# Substitutions in a minibinder against a DUF3795 domain

The site on this DUF3795 domain-containing protein from Bacillota poses a mixed chemical problem. Arginines and a lysine lie among aromatic and aliphatic side chains, beside loops with exposed backbone, so a binder must accommodate charge, nonpolar surface and hydrogen bonding at once.

Target sequence, possibly one domain of the protein: MSKMYASIGCCGIDCGLCPRYYTEGASRCPGCGGPDFERLHPPCAHKTCCSQKHGLEVCGQCEEFPCIKYDREKIERDSFVTHQRIFKNHELIGKIGLNAFLDQQKERISLLEKMLADYDSGRGKSFFCLAAALLSPEALREALIEADIPSDRKGRERALRAALTKNAELEGVVLKLTK

Starting binder, 65 residues with two helices: QPDRFPSNEWAQDLIEEFERDVRDFLQAQRNGDPDEDDVEDFEFAIDDFDHMLLAYIEYLRRAAQ

Modelled complex:
């Protein structure tokens, strides 16, 4: 059975908050639930097991979760996209259900898309994706309000980065990929 | 094999994106003043390229076996 939703990966990564989801062109990643995944992404063991073998949307729905694929020390190492939310996303999906989880993540995605459309001057995508994944929606909303004062895009981007960094410090969040 | 990963178009797009990132960073150095954001953004670009290049190499290795 195919996976239904592109914004959350079988593995628990927020694919809708991934820099490659927002890449124009052939090097983009549509998420493991998105169209053309097999053409655009190397084979993924989590998708093969979760979606193709078990017919599940996410690994957290599996009776065996967390299985041997979920060695915390390995799977929580960030790549170019943060893995820090993998267990928290599975936990939340288990508590409130998939549809309610996706509704909550729609706000993060909407805020990220606004940052990319109106504030990114060409090189901020990875930073904004990381911030959107790790900060509370309230911190994201407040940062956007603070950053809406400068009239030019580069000024707004600098203000947004500063506001996000300040709010991350207030939440005890480090806006860095941890390898 | 027009539908298999990785396509030539995929690889070209990845390389072109990283070339832009390198050029942008070198331009900031020529201006004599890369700030913390310039360095951090380039670090993100390196992480992205490294991951994607390693995935490409791993795929080619498996296809050769």
């Amino acid at each position: 059975m195919s996976k239904m939703y592109a914004s959350i990966g079988c593995c628990g990564i927020d694919c809708g908050l991934c820099p490659r989801y927002y890449t124009e062109g052939a090097s983009r990643c549509p998420g493991c639930g998105g169209p053309d995944f097999e053409r655009l992404h190397p084979p993924c063991a989590h998708k093969t097991c979760c979606s193709q073998k078990h017919g599940l949307e996410v690994c957290g729905q599996c009776e065996e979760f967390p299985c041997i694929k979920y060695d915390r020390e390995k799977i929580e190492r960030d790549s170019f996209v943060t893995h820090q939310r993998i267990f928290k996303n599975h936990e939340l999906i288990g508590k409130i259900g998939l549809n309610a989880f996706l509704d909550q993540q729609k706000e993060r995605i909407s805020l990220l898309e606004k940052m990319l459309a109106d504030y990114d001057s060409g090189r901020g995508k990875s930073f904004f994706c990381l911030a959107a994944a790790l900060l509370s929606p309230e911190a994201l909303r407040e940062a956007l309000i603070e950053a809406d004062i400068p009239s030019d895009r580069k000024g707004r981007e600098r203000a947004l980065r500063a506001a996000l960094t300040k709010n991350a410090e207030l939440e005890g969040v480090v806006l860095k990929l941890t390898k | 094999q027009p539908d298999r990963f990785p396509s030539n178009e995929w690889a070209q797009d990845l390389i072109e994106e990283f070339e832009r990132d390198v050029r942008d960073f070198l331009q900031a150095q020529r201006n004599g003043d890369p700030d913390e954001d310039d360095v951090e953004d380039f670090e993100f670009a390196i992480d992205d390229f490294d991951h994607m290049l390693l995935a490409y190499i791993e795929y080619l290795r498996r296809a050769a076996q």

All structures and binding changes here are computed predictions, not experimental observations. Each mutant is built on and compared with the parent sequence, meaning the best design up to that point.

## E17A and D41G

Against the parent sequence, E17A with D41G is predicted to give a far poorer binder. In the parent, E17 on helix 1 forms a salt bridge with target R20, while D41 on helix 2 pairs with target R161 and rests against R123. The mutant has no reliable pose. Removing both carboxylates plausibly loosens both helices, and glycine may also destabilize helix 2.

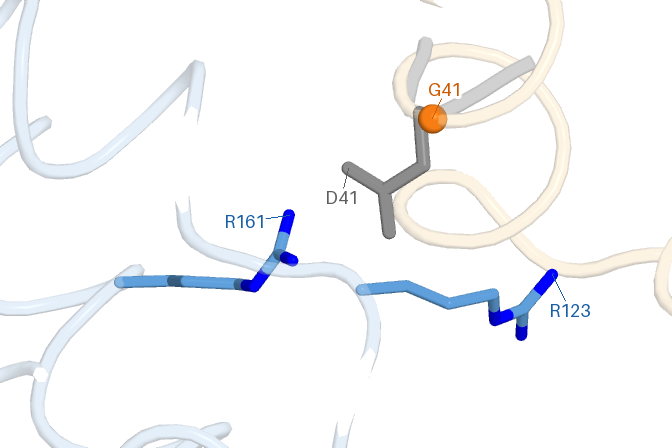
D41G near target R123 and R161, with the mutant laid onto the parent's pose (old side chain gray, new orange, target residues blue). In every panel, a dashed line is a polar contact in that particular model; a bond that most other predictions lack is treated as absent in the text.

## D13M and Y59N

D13M with Y59N probably binds more loosely than the parent, by prediction. D13 on helix 1 hydrogen-bonds to target S27 and the backbone of A26 and S27. Methionine cannot stand in for that carboxylate and only grazes the loop. On helix 2, N59 largely gives up the tyrosine's packing against target P43. A new hydrogen bond from binder E17 to target S27 apparently does not compensate.

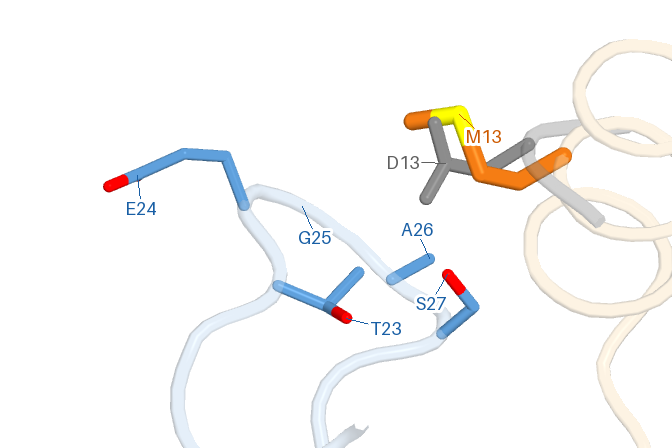
D13M beside target residues T23 through S27.

## E40L and H51D

For E40L with H51D, predicted affinity goes up. Both lie on helix 2. Binder position 40 still packs against target F127, now with a nonpolar side chain better suited to the ring. D51 keeps the histidine's contacts with target S79 and F80, adding a hydrogen bond to the F80 backbone and a salt bridge with K179. Binder M52 also reaches F80. Either substitution could explain the gain, and both enter the parent sequence.

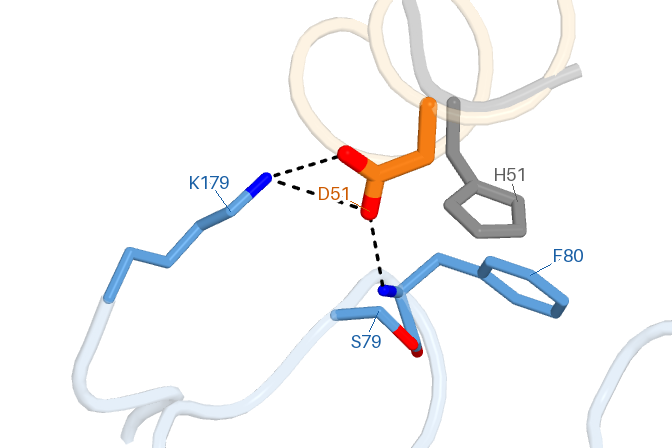
H51D with target S79, F80 and K179.

## N8V and D48E

In a word, the prediction for N8V with D48E is better. Position 8 on helix 1 has no lasting target contact before or after. On helix 2, E48 retains the salt bridge to target R20 and the contact with F80, and its extra methylene lets it pack along R20 too. Binder W10 gains a hydrogen bond to the backbone of target L40. The longer acid is the more visible explanation, but V8 could act indirectly. Both are carried forward.

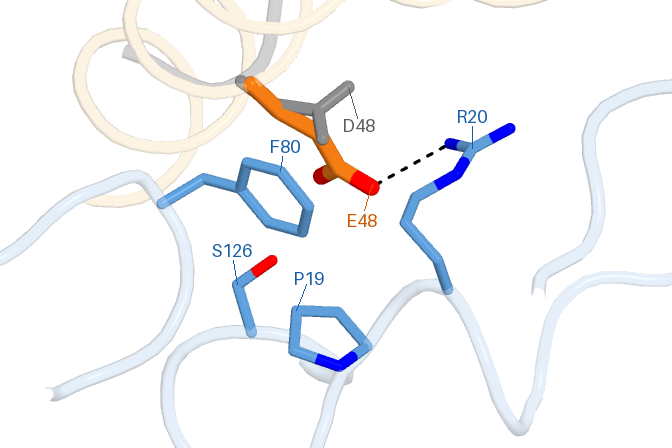
D48E among target P19, R20, F80 and S126.

## R4H and Q12R

R4H with Q12R is predicted to leave a much weaker binder. R4, in the N-terminal loop, forms a salt bridge with target E38, whereas H4 only brushes target R20 and H41. The pose shifts, separating binder D24 from target R123 and binder D51 from target S79. Position 12 on helix 1 makes no steady contact either way, so the contacts leave its role unexplained.

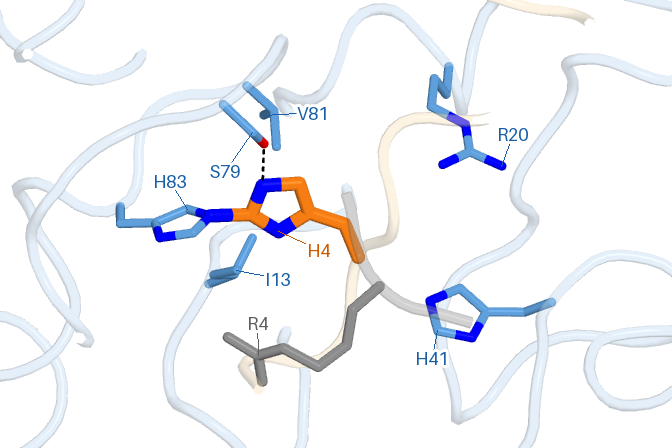
R4H near target R20, H41, S79 and H83, with the old binder laid onto the new pose.

## R4H and A55M

R4H with A55M is probably indistinguishable from the parent in predicted binding, and neither is kept. The bridge to target E38 is lost again. On helix 2, however, M55 packs against target H41 and P42, where alanine hardly reached P42. Binder P6 and W10 also pick up target R39 and P42, respectively. This packing may offset the lost bridge, or R4H may cost little and Q12R may account for much of the previous drop.

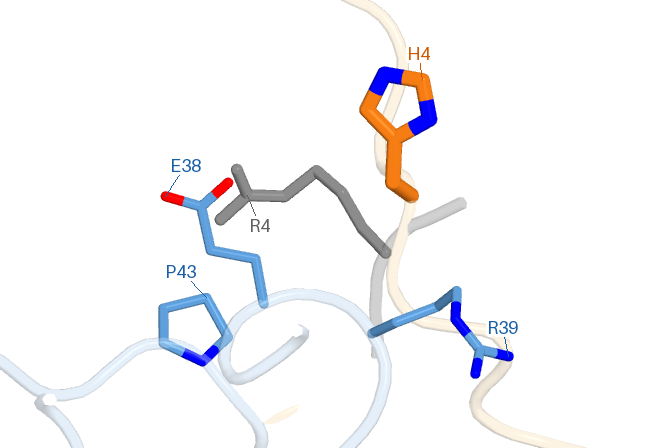
R4H beside target E38, R39 and P43.

## D13M and D41K

With D13M and D41K, predicted affinity falls steeply. No dependable pose emerges. The mutant removes the D13 carboxylate that engages the target's A26–S27 loop and puts a positive charge where D41 faced target R123 and R161. D13M did less harm alongside Y59N, which suggests that charge repulsion at binder position 41 adds to the damage.

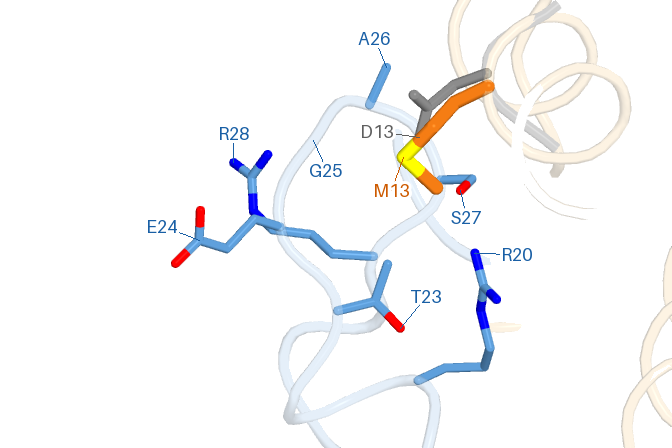
D13M near target R20 and T23 through R28, with the mutant laid onto the parent's pose.

## F5I and Y59F

The computed verdict on F5I with Y59F is worse. F5, in the binder's loop, packs on target H41 and P42 and makes a backbone hydrogen bond with E38, but I5 holds no steady contact. F59 loses target P43 despite keeping its ring, hinting that the hydroxyl matters or that this end of the binder moves. Binder D13 also lets go of target A26.

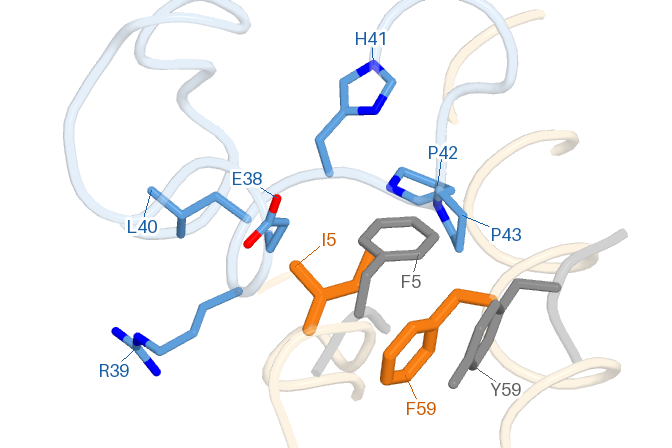
F5I and Y59F along target residues E38 through P43.

## D13E and L14T

Against the parent, D13E with L14T is expected to make a far poorer binder. E13 preserves the hydrogen bonds to target A26 and S27, losing only the packing on S27, and position 14 scarcely meets the target either way. Farther off, binder W10 and Y59 lose their links to target L40 and P43. The local contacts do not explain so large a drop. The longer acid may displace helix 1, or threonine may weaken it.

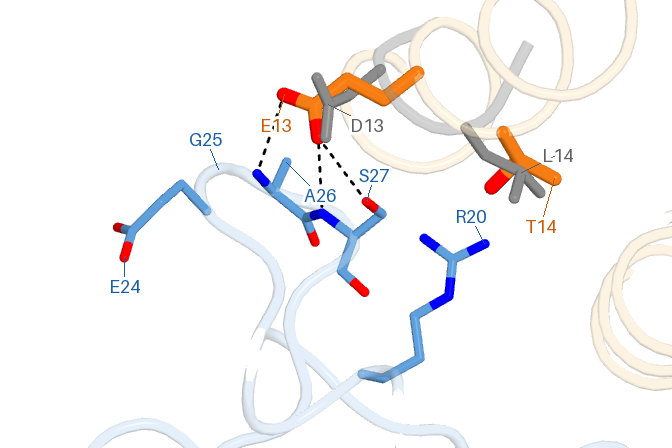
D13E and L14T near target R20 and E24 through S27.

## R4E and R62Y

R4E with R62Y probably binds far more loosely, according to the prediction. The mutant cannot be placed with confidence. E4 sets a negative charge where arginine paired with target E38, so repulsion is a reasonable inference. R62 on helix 2 only skims target P43 in the parent, and the tyrosine's share is unknown.

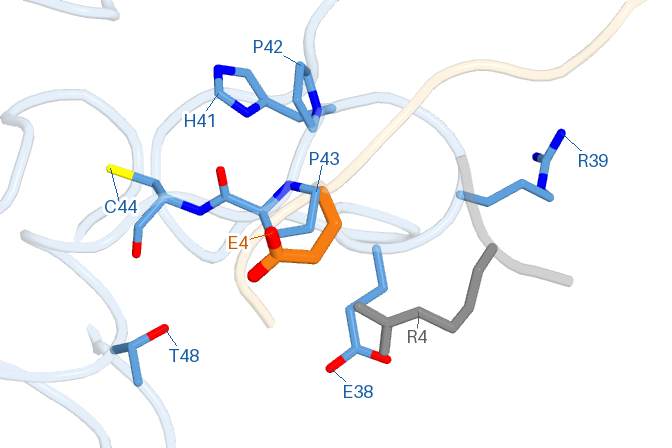
R4E near target E38, R39 and H41 through C44, with the mutant laid onto the parent's pose.

## D37L and E48D

For D37L with E48D, predicted affinity goes down. L37 on helix 2 still lies against target R161 but cannot form the aspartate's salt bridge. D48 keeps its bridge to target R20 while losing the packing along it. Hydrogen bonds from binder W10 to target L40 and binder D13 to target A26 disappear. The W10 bond arrived with E48, which suggests that length at 48 helps seat helix 1.

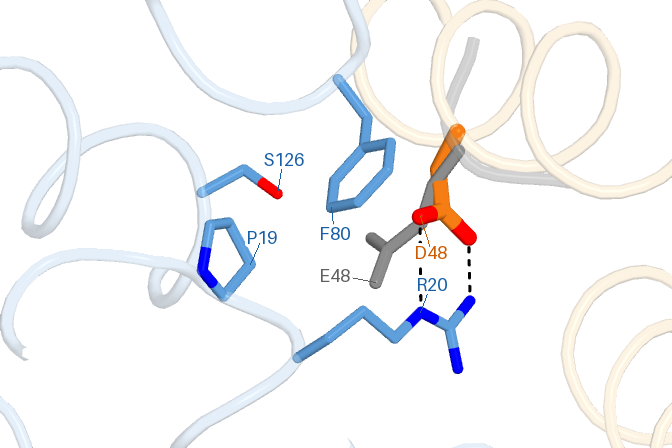
E48D among target P19, R20, F80 and S126.

## F44V and E48Q

Summed up, F44V with E48Q is predicted to be worse. F44 on helix 2 covers target S126, F127, L130 and L177, while the smaller valine just grazes S126. Q48 packs like glutamate but lacks the charge to pair with target R20. Binder D24, L40 and D51 lose their packing on target R123, F127 and S79, respectively, consistent with a less firmly seated binder.

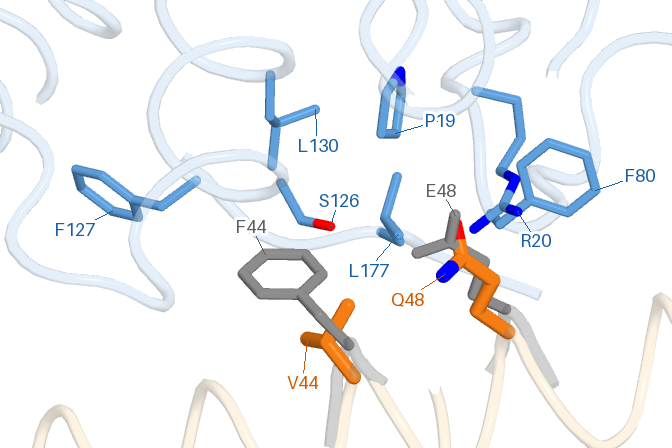
E48Q and F44V with target R20, F80, S126, F127, L130 and L177.

## F44H and E48G

F44H with E48G is predicted to leave a poorer binder than the parent. H44 hydrogen-bonds to target S126 and the L177 backbone but abandons F127 and L130. G48 loses target R20 and hardly reaches F80. Binder L40 and E43 find target K176, while binder D47 trades its salt bridge with target K179 for a backbone hydrogen bond. The new contacts seem not to repay the lost packing and charge pairs.

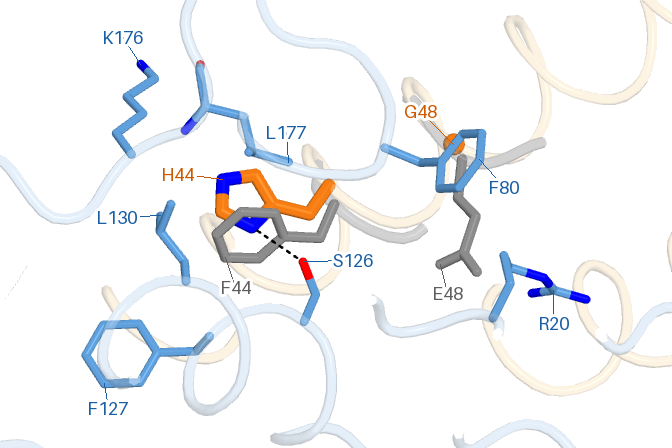
F44H and E48G with target R20, F80, S126, F127, L130, K176 and L177.

## R4F and E48H

R4F with E48H is probably much looser than the parent in modelled binding. F4 gives up the salt bridge to target E38, instead bonding to its backbone and packing along target L40 through P43. Binder F5 loses target H41 and P42, so one ring seems merely to displace the other. H48 touches target R20 and F80 without a salt bridge, and binder W10 loses its hydrogen bond to target L40.

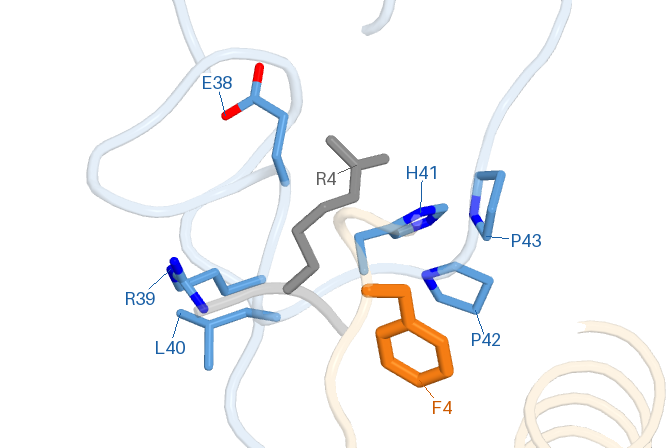
R4F along target residues E38 through P43.

## E48Y and M52E

With E48Y and M52E, predicted affinity drops sharply. Both helix 2 positions still pack on target R20 and F80, and the salt bridge to R20 passes from 48 to 52. However, binder E17 loses its own bridge to R20, and binder D13 its hydrogen bond to target A26. An acid at 52 may compete with E17, or tyrosine may crowd the site.

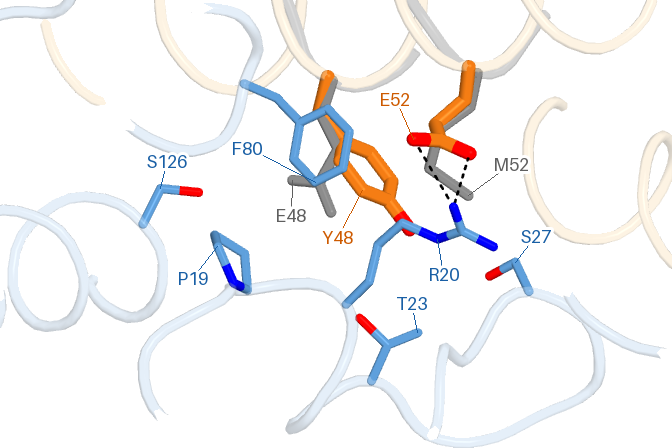
E48Y and M52E near target R20, T23, S27 and F80.

## What the predictions favor

The best design carries N8V, E40L, D48E and H51D. It has a confidently modelled interface and is predicted to bind far better than the starting binder.

Final sequence: QPDRFPSVEWAQDLIEEFERDVRDFLQAQRNGDPDEDDVLDFEFAIDEFDDMLLAYIEYLRRAAQ

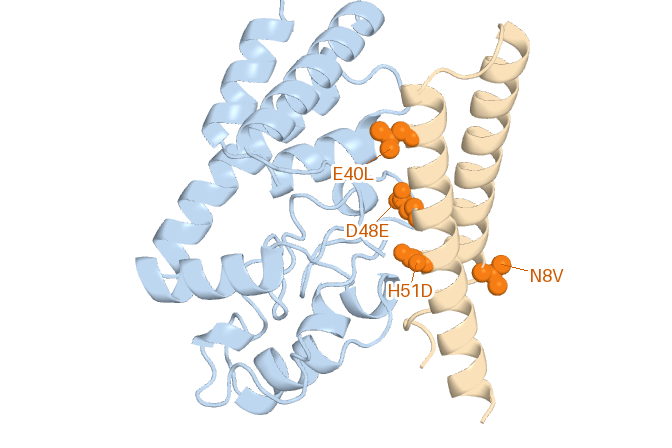
The final complex, with the target pale blue, the binder pale orange and side chains that differ from the start as orange spheres.

Because every mutant pairs two substitutions, preferences at individual positions remain inferences. The predictions favor acids facing the target's basic residues: binder E17 and E48 at R20, D37 and D41 at R161, and D47 and D51 at K179. Position 48 appears to need both glutamate's charge and its reach. Between these charges, the target's F127 patch suits nonpolar binder side chains, with phenylalanine at 44 and leucine at 40, while binder M52 lies against target R20 and F80.

Along the rest of the site, the predictions favor binder D13 against the target's A26–S27 loop, binder F5 and Y59 against target H41 through P43, and binder R4 at target E38, although histidine at 4 is tolerated alongside M55. They argue against removing or reversing the charge at binder 41, placing an acid at 4, putting a small or polar residue at 44, or moving the acid from 48 to 52. Added contacts tend not to pay when they come at the expense of established ones.